User: The target is a DUF6894 domain-containing protein from Alphaproteobacteria.

Target sequence: MPHYHLNIYNGHGDTPDAEGRDFPDQAAAHEQAIAGIRSMLSEEALTGAIDLCGRIEIVADDGAIVAVVPFSDAVAIRSPHPPA

Starting minibinder sequence: NNLSEEEEKERRRIINAINIARMKVLMFKSEKGIDEKLKSQIELAIERIFSRLEKIGDKELFKRLTRLHEKFMKAIEEKNQ

The two are predicted to dock like this:
């Protein structure tokens, strides 16, 4: 089972996932990243803000970045205001 | 008494630590049975974050961590039934 670290980058924080986790495959790690982003954004929304400026990097033990998951990939936003 | 830029960066790091722990709790909940190693990692992470929050006194982050801790304890109870 591949071992991956799910590292959060949002421009002002640098808290790597030091332990990482074994996943069945890369798709499972990607699904976990999406679920994590949704959970983070829903907690932020309780204070009246959502910041989509960020990503999760899925990193193997050898330091290779195997995927990048932008926060915007986890949610769909519909604007109520059409372009002028 | 507004926070300095260094204090704001520290708050962002704590938020990210809470979010890492949140992802571990989600994984813990999704697995069948109790992964004792993951359980111990989550317990240690939550304890360390509480300790950091006591130093800065952020009520909103304290509430976020408390909610995460409650979700984790509930998941343990559900797995022990």
């Amino acid at each position: 089972m591949p071992h991956y670290h799910l590292n959060i980058y949002n421009g002002h924080g640098d808290t790597p996932d030091a332990e990482g986790r074994d996943f069945p495959d890369q798709a499972a790690a990607h699904e976990q990243a999406i679920a994590g982003i949704r959970s983070m954004l829903s907690e932020e929304a309780l204070t009246g803000a959502i910041d989509l400026c960020g990503r999760i990097e899925i990193v193997a033990d050898d330091g290779a970045i195997v995927a990048v998951v932008p926060f915007s990939d986890a949610v769909a936003i519909r604007s109520p205001h059409p372009p002028a | 008494n507004n926070l300095s830029e260094e204090e704001e960066k520290e708050r962002r790091r704590i938020i990210n630590a809470i979010n890492i722990a949140r992802m571990k709790v989600l994984m813990f909940k999704s697995e069948k049975g109790i992964d004792e190693k993951l359980k111990s990692q989550i317990e240690l992470a939550i304890e360390r974050i509480f300790s950091r929050l006591e130093k800065i006194g952020d009520k909103e982050l304290f509430k976020r961590l408390t909610r995460l801790h409650e979700k984790f304890m509930k998941a343990i109870e559900e797995k022990n039934q």

Model: None of these binders has been made or tested; structures and outcomes alike are predictions.

User: Sort the binder change L38->F into one of three bins: stronger binder, weaker binder, or no difference.

Model: A much stronger binder, as predicted, so this becomes the running best. Position 38, in the binder's second helix, rests against target R21 with either side chain. A flat aromatic ring may cover the arginine better than leucine does.

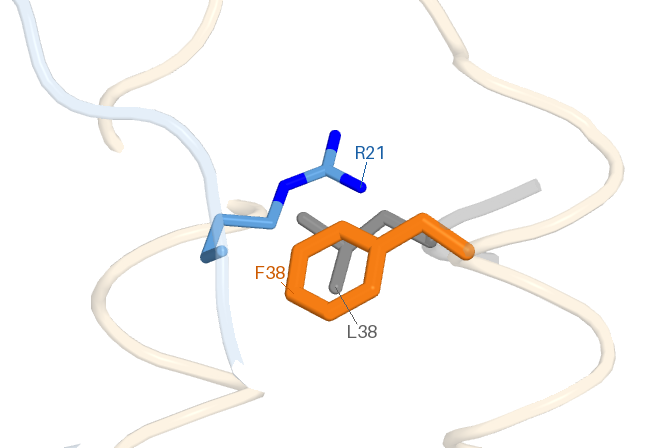
L38->F beside target R21, with the old side chain gray, the new one orange and target residues blue. Dashes in these pictures mark polar contacts in a single prediction; a bond that most other predictions lack is treated as absent in the text.

User: Would you tell me whether L26->K with F38->A binds more tightly or more loosely than the running best?

Model: Far more loosely, by prediction. Binder L26, in the first helix, grazes target Q32, A35, G36 and S39, while binder F38 meets target R21. The variant cannot be placed reliably on the target, so its contacts are unknown. The added charge, the lost ring or both could be responsible.

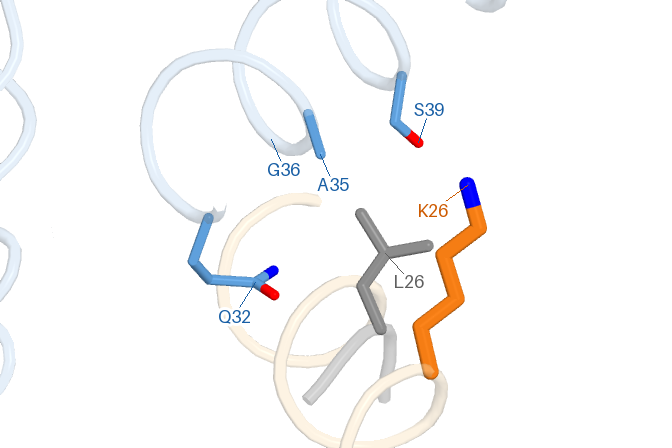
L26->K with target Q32, A35, G36 and S39.

User: Does R22->Y with L26->S weaken or strengthen binding?

Model: It greatly weakens predicted binding. Binder R22 lies along target S39, M40 and E43, whereas tyrosine keeps only E43, with a hydrogen bond. Serine at 26 skims the same patch as leucine. Reduced coverage of this target helix may outweigh new hydrogen bonds from binder N16 and S30 to target T15 and Q32, respectively.

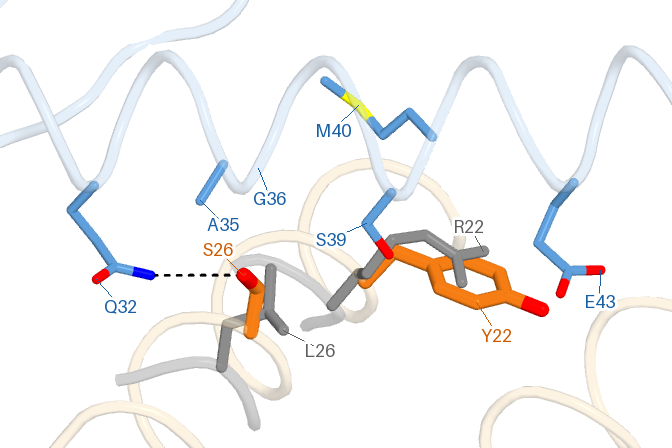
R22->Y and L26->S with target Q32, A35, G36, S39, M40 and E43.

User: Where does R22->M belong: stronger, weaker or no difference?

Model: No real difference is predicted, and it is not kept. Methionine still touches target S39 and M40 but gives up E43. Binder N16 gains a hydrogen bond to target T15, while binder I20 loses target I8. The positive charge at 22 appears dispensable.

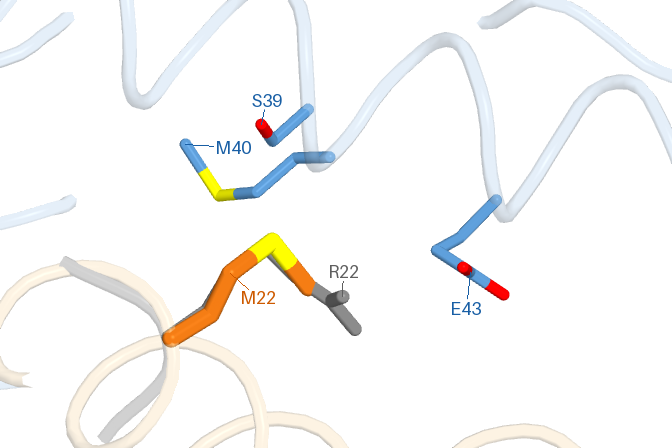
R22->M with target S39, M40 and E43.

User: Does the M73->E variant bind more tightly or more loosely than the running best?

Model: Neither; it is expected to bind about as well, and M73 stays. This position in the binder's third helix has no lasting target contact with either residue.

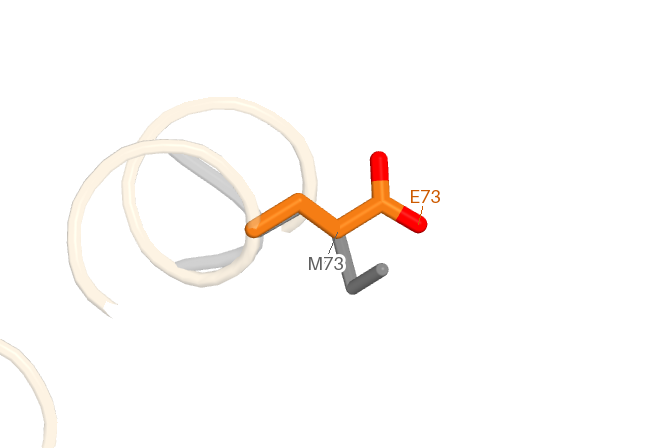
M73->E, with no target residue near enough to draw.

User: Does F38->P with E60->G weaken or strengthen binding?

Model: It sharply weakens modelled binding. Proline hardly reaches target R21, which also loses its salt bridge to binder D35. Glycine removes the contact between binder E60 and target T47. Both new residues tend to destabilize helices, so the fold may suffer too, but this round cannot divide the blame.

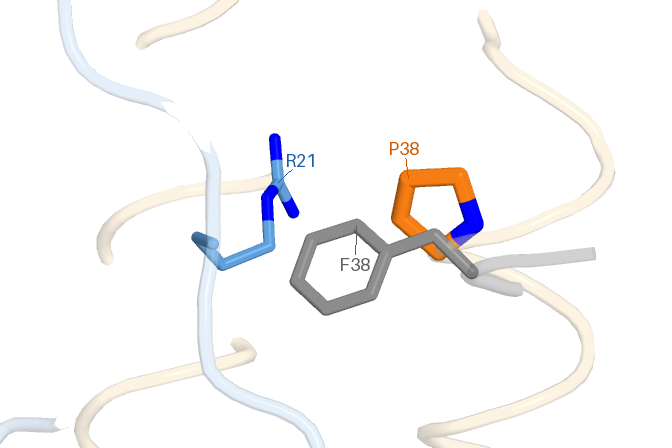
F38->P with target R21.

User: Which bin takes A17->V with N19->H: stronger, weaker or no difference?

Model: Weaker, in the prediction. Binder position 17 only brushes target T15 before and after. Histidine at 19 retains asparagine's contact with target M40 and adds I8, and binder N16 settles against target T15. These gains do not explain the decline.

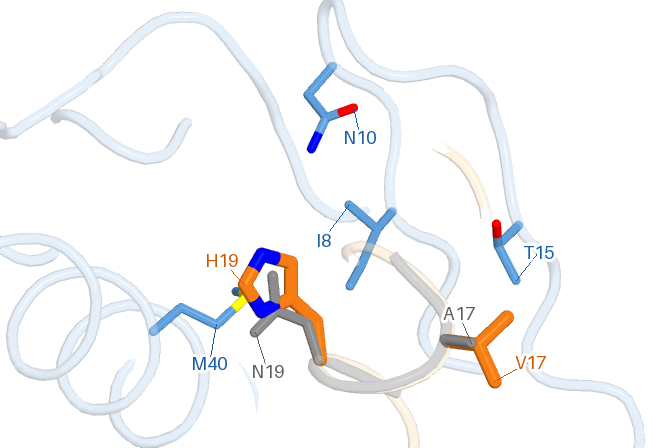
N19->H and A17->V with target I8, N10, T15 and M40.

User: Would N19->S with F38->M hold the target more tightly or more loosely?

Model: Much more loosely, as computed. In the running best, binder N19 meets target M40 and binder F38 meets target R21; the variant has no dependable bound arrangement to compare. Losing the ring is a plausible cause, though every round that removes it also alters another position.

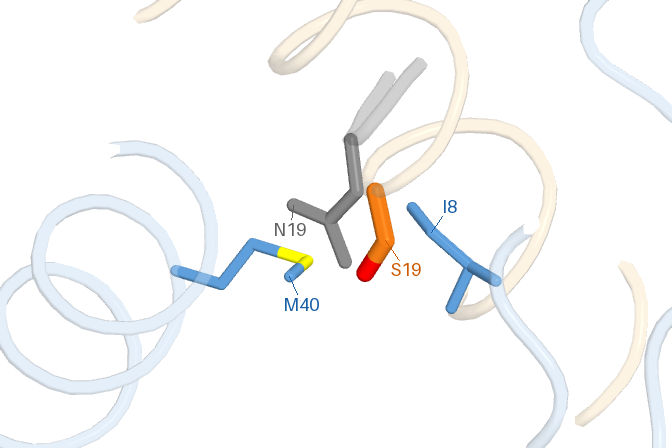
N19->S with target I8 and M40.

User: Does L26->K with R64->K weaken or strengthen binding?

Model: It weakens predicted binding by a wide margin. Lysine at 26 grazes only target A35, and position 64 loses its faint touch on target E44 while staying near E43 and T47. Target E19 trades a salt bridge with binder K24 for a hydrogen bond with binder Q41, and binder R22 leaves target M40. A charge at 26 may suit that uncharged patch poorly, but it is not tried alone.

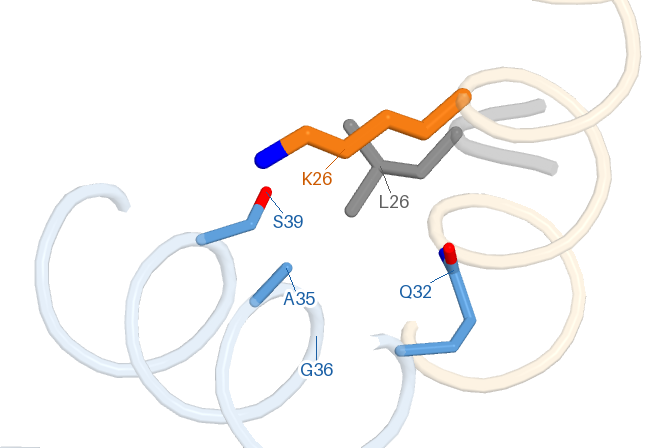
L26->K with target Q32, A35, G36 and S39.

User: Sort R12->G with R67->I: stronger, weaker or no difference.

Model: Far weaker, by prediction. Binder R12 leans on target H12, which glycine scarcely reaches, and isoleucine cannot replace the salt bridge from binder R67 to target E43. Binder R22 also loses target M40. New hydrogen bonds to target T15 and Q32 apparently fail to compensate.

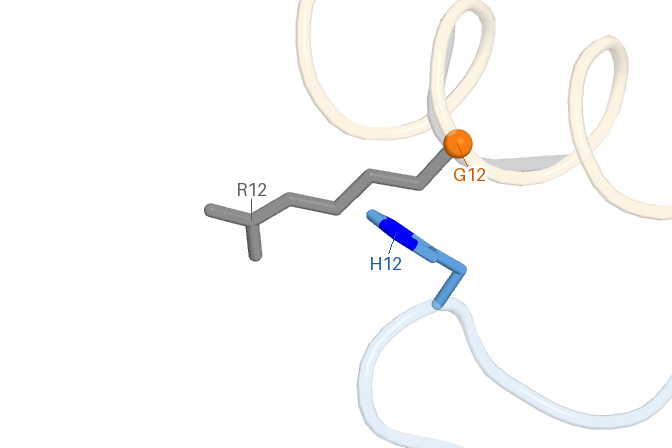
R12->G with target H12.

User: Is binding tighter or looser with R22->K and R64->A?

Model: Much looser, as modelled. Lysine at 22 forms a salt bridge with target E43 but lacks arginine's contacts with S39 and M40. Alanine at 64 gives up light contact with target E43, E44 and T47. The lost coverage may matter more than the new charge pair.

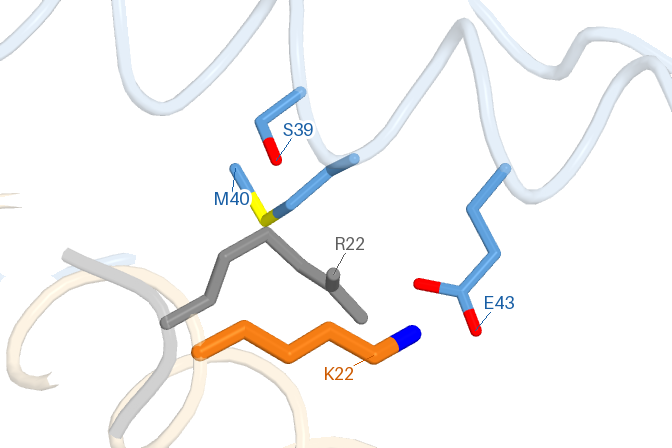
R22->K with target S39, M40 and E43.

User: Does K32->E weaken or strengthen binding?

Model: Neither; predicted binding is steady, and the running best stands. This binder loop position has no persistent target contact either way, which probably explains why reversing its charge matters little.

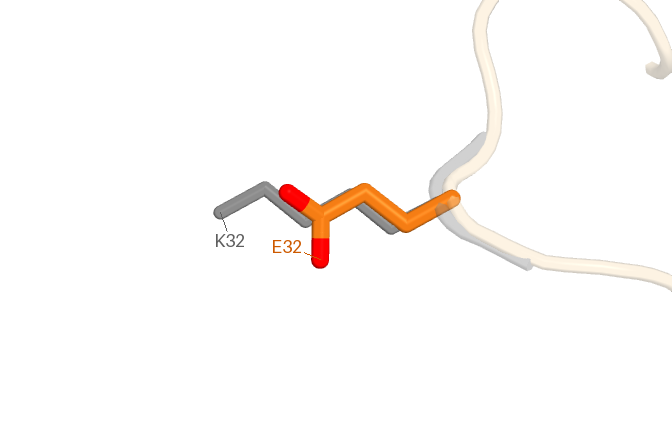
K32->E, with no target residue near enough to draw.

User: Which bin fits N19->D with I20->M: stronger, weaker or no difference?

Model: Stronger, by prediction, and both join F38 in the running best. Aspartate at 19 stays against target M40. Methionine at 20 keeps isoleucine's contacts with target I8 and D17 and extends to T15. Binder N16 also gains contact with target T15, binder M27 reaches target L6, and binder S30 hydrogen-bonds to target Q32. The longer, flexible methionine may seat the first helix better on the target's strands, though neither change is isolated.

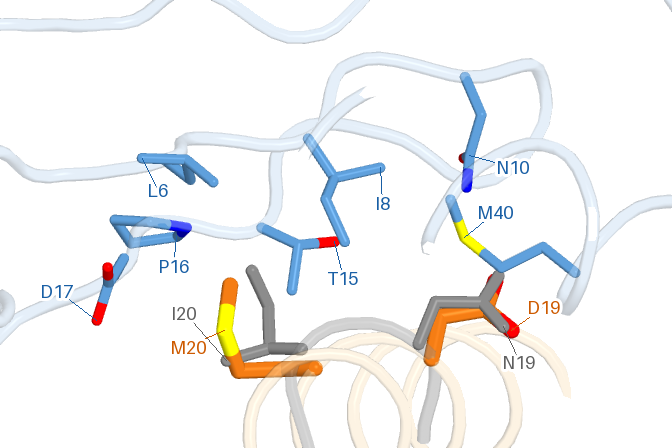
I20->M and N19->D with target residues including I8, T15, D17 and M40.

User: Would L26->R with R64->F bind more tightly or more loosely than that running best?

Model: Far more loosely, the prediction says. Both positions go from glancing to firmer contact, arginine with target A35 and phenylalanine with target T47, and binder K71 gains a salt bridge to target E43. However, binder R22, M23 and M27 lose target M40, I56 and R21, respectively. The new side chains may nudge the first helix out of its fit.

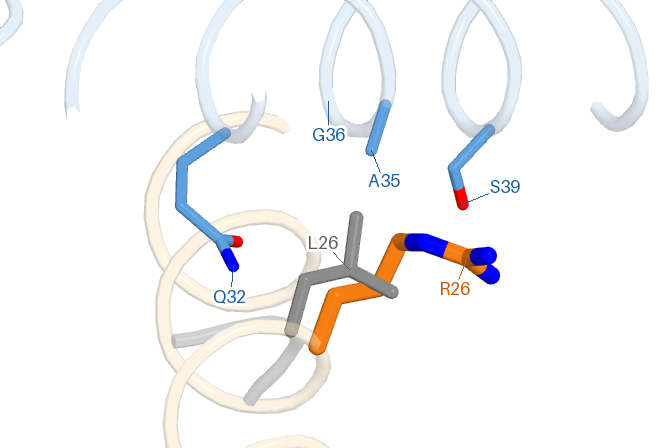
L26->R with target Q32, A35, G36 and S39.

User: Does R22->M with L53->A weaken or strengthen binding?

Model: It strengthens predicted binding, and both changes are carried forward. Where arginine meets target S39, M40 and E43, methionine merely brushes S39. Binder position 53, in the second helix, has no stable target contact before or after. Meanwhile, binder L26 closes on target A35 and binder R67 on target E43. Since R22->M alone is about neutral on an earlier running best, the gain may involve repacking around binder A53 or the presence of D19 and M20.

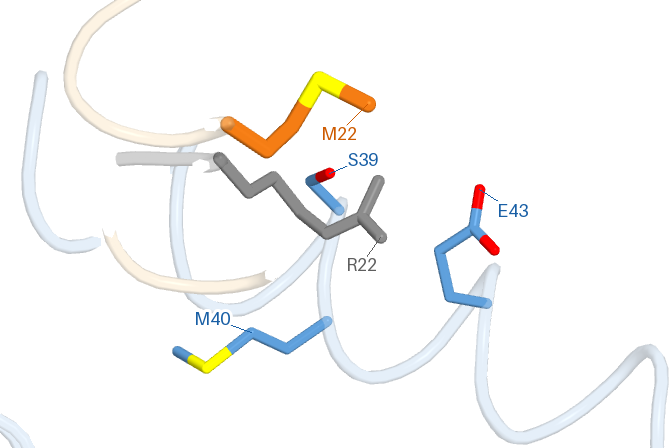
R22->M with target S39, M40 and E43.

User: Sort L26->Y with E60->N: stronger, weaker or no difference.

Model: Weaker, as computed. Tyrosine keeps leucine's contact with target A35 and adds S39, while asparagine at 60 retains only a trace of glutamate's contact with target T47. The ring may fit awkwardly, or the shorter residue at 60 may cost more than the ring adds.

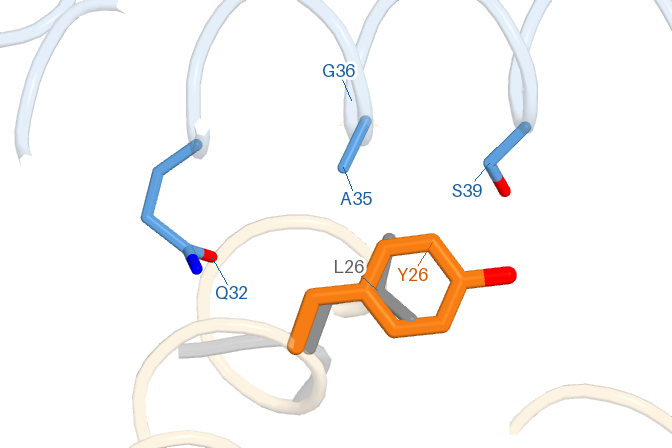
L26->Y with target Q32, A35, G36 and S39.

User: Does the E5->P variant bind more tightly or more loosely?

Model: Neither; its expected binding is about the same, and it is not kept. Binder position 5 has no sustained target contact either way. Proline is often tolerated near the start of a helix, which may apply here.

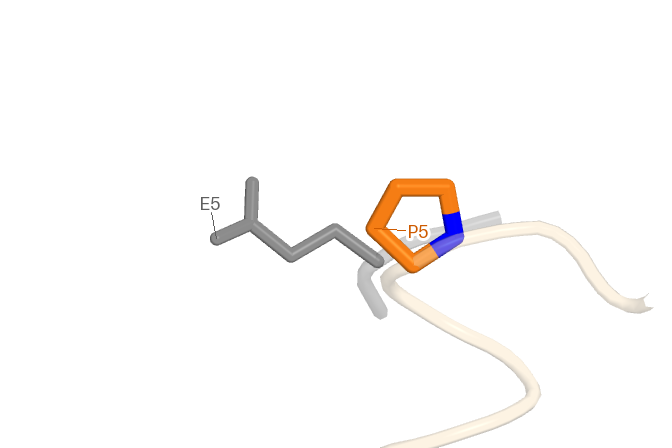
E5->P, with no target residue near enough to draw.

User: Which design is best overall?

Model: The one carrying N19->D, I20->M, R22->M, L38->F and L53->A. It is predicted to bind far better than the start, with a confidently modelled interface.

Final sequence: NNLSEEEEKERRRIINAIDMAMMKVLMFKSEKGIDEKFKSQIELAIERIFSRAEKIGDKELFKRLTRLHEKFMKAIEEKNQ

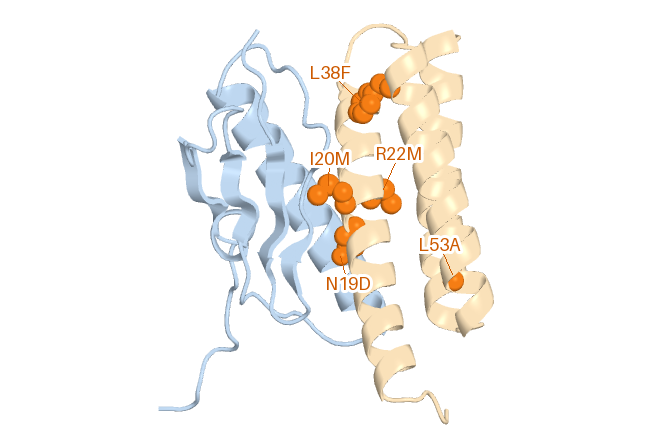
The final complex, with the target pale blue, the binder pale orange and side chains that differ from the start as orange spheres.

User: What does this target want from a binder?

Model: The predictions favor a first helix with flexible nonpolar side chains at its center: binder M20, M23 and M27 together cover target L6, I8, T15, F23 and G36. Polar residues surround them, with binder R12, N16, D19, K24 and S30 meeting target H12, N10, M40, D17 and Q32, respectively.

At target R21, they favor an aromatic ring at binder position 38, the only gain traced to a single change, alongside the acidic binder residues E31 and D35. From the third helix, binder R67 supplies a positive charge for target E43, with binder R64 beside it and binder E60 against target T47. Binder position 22 accepts arginine or methionine, and leucine remains the preferred residue at 26.

The predictions argue against charged, very small or aromatic residues at binder position 26, removing the ring at 38, putting glycine or proline at helical contact sites, and stripping the arginines at 12, 64 and 67. All of these warnings come from paired changes, so each one's individual cost is uncertain.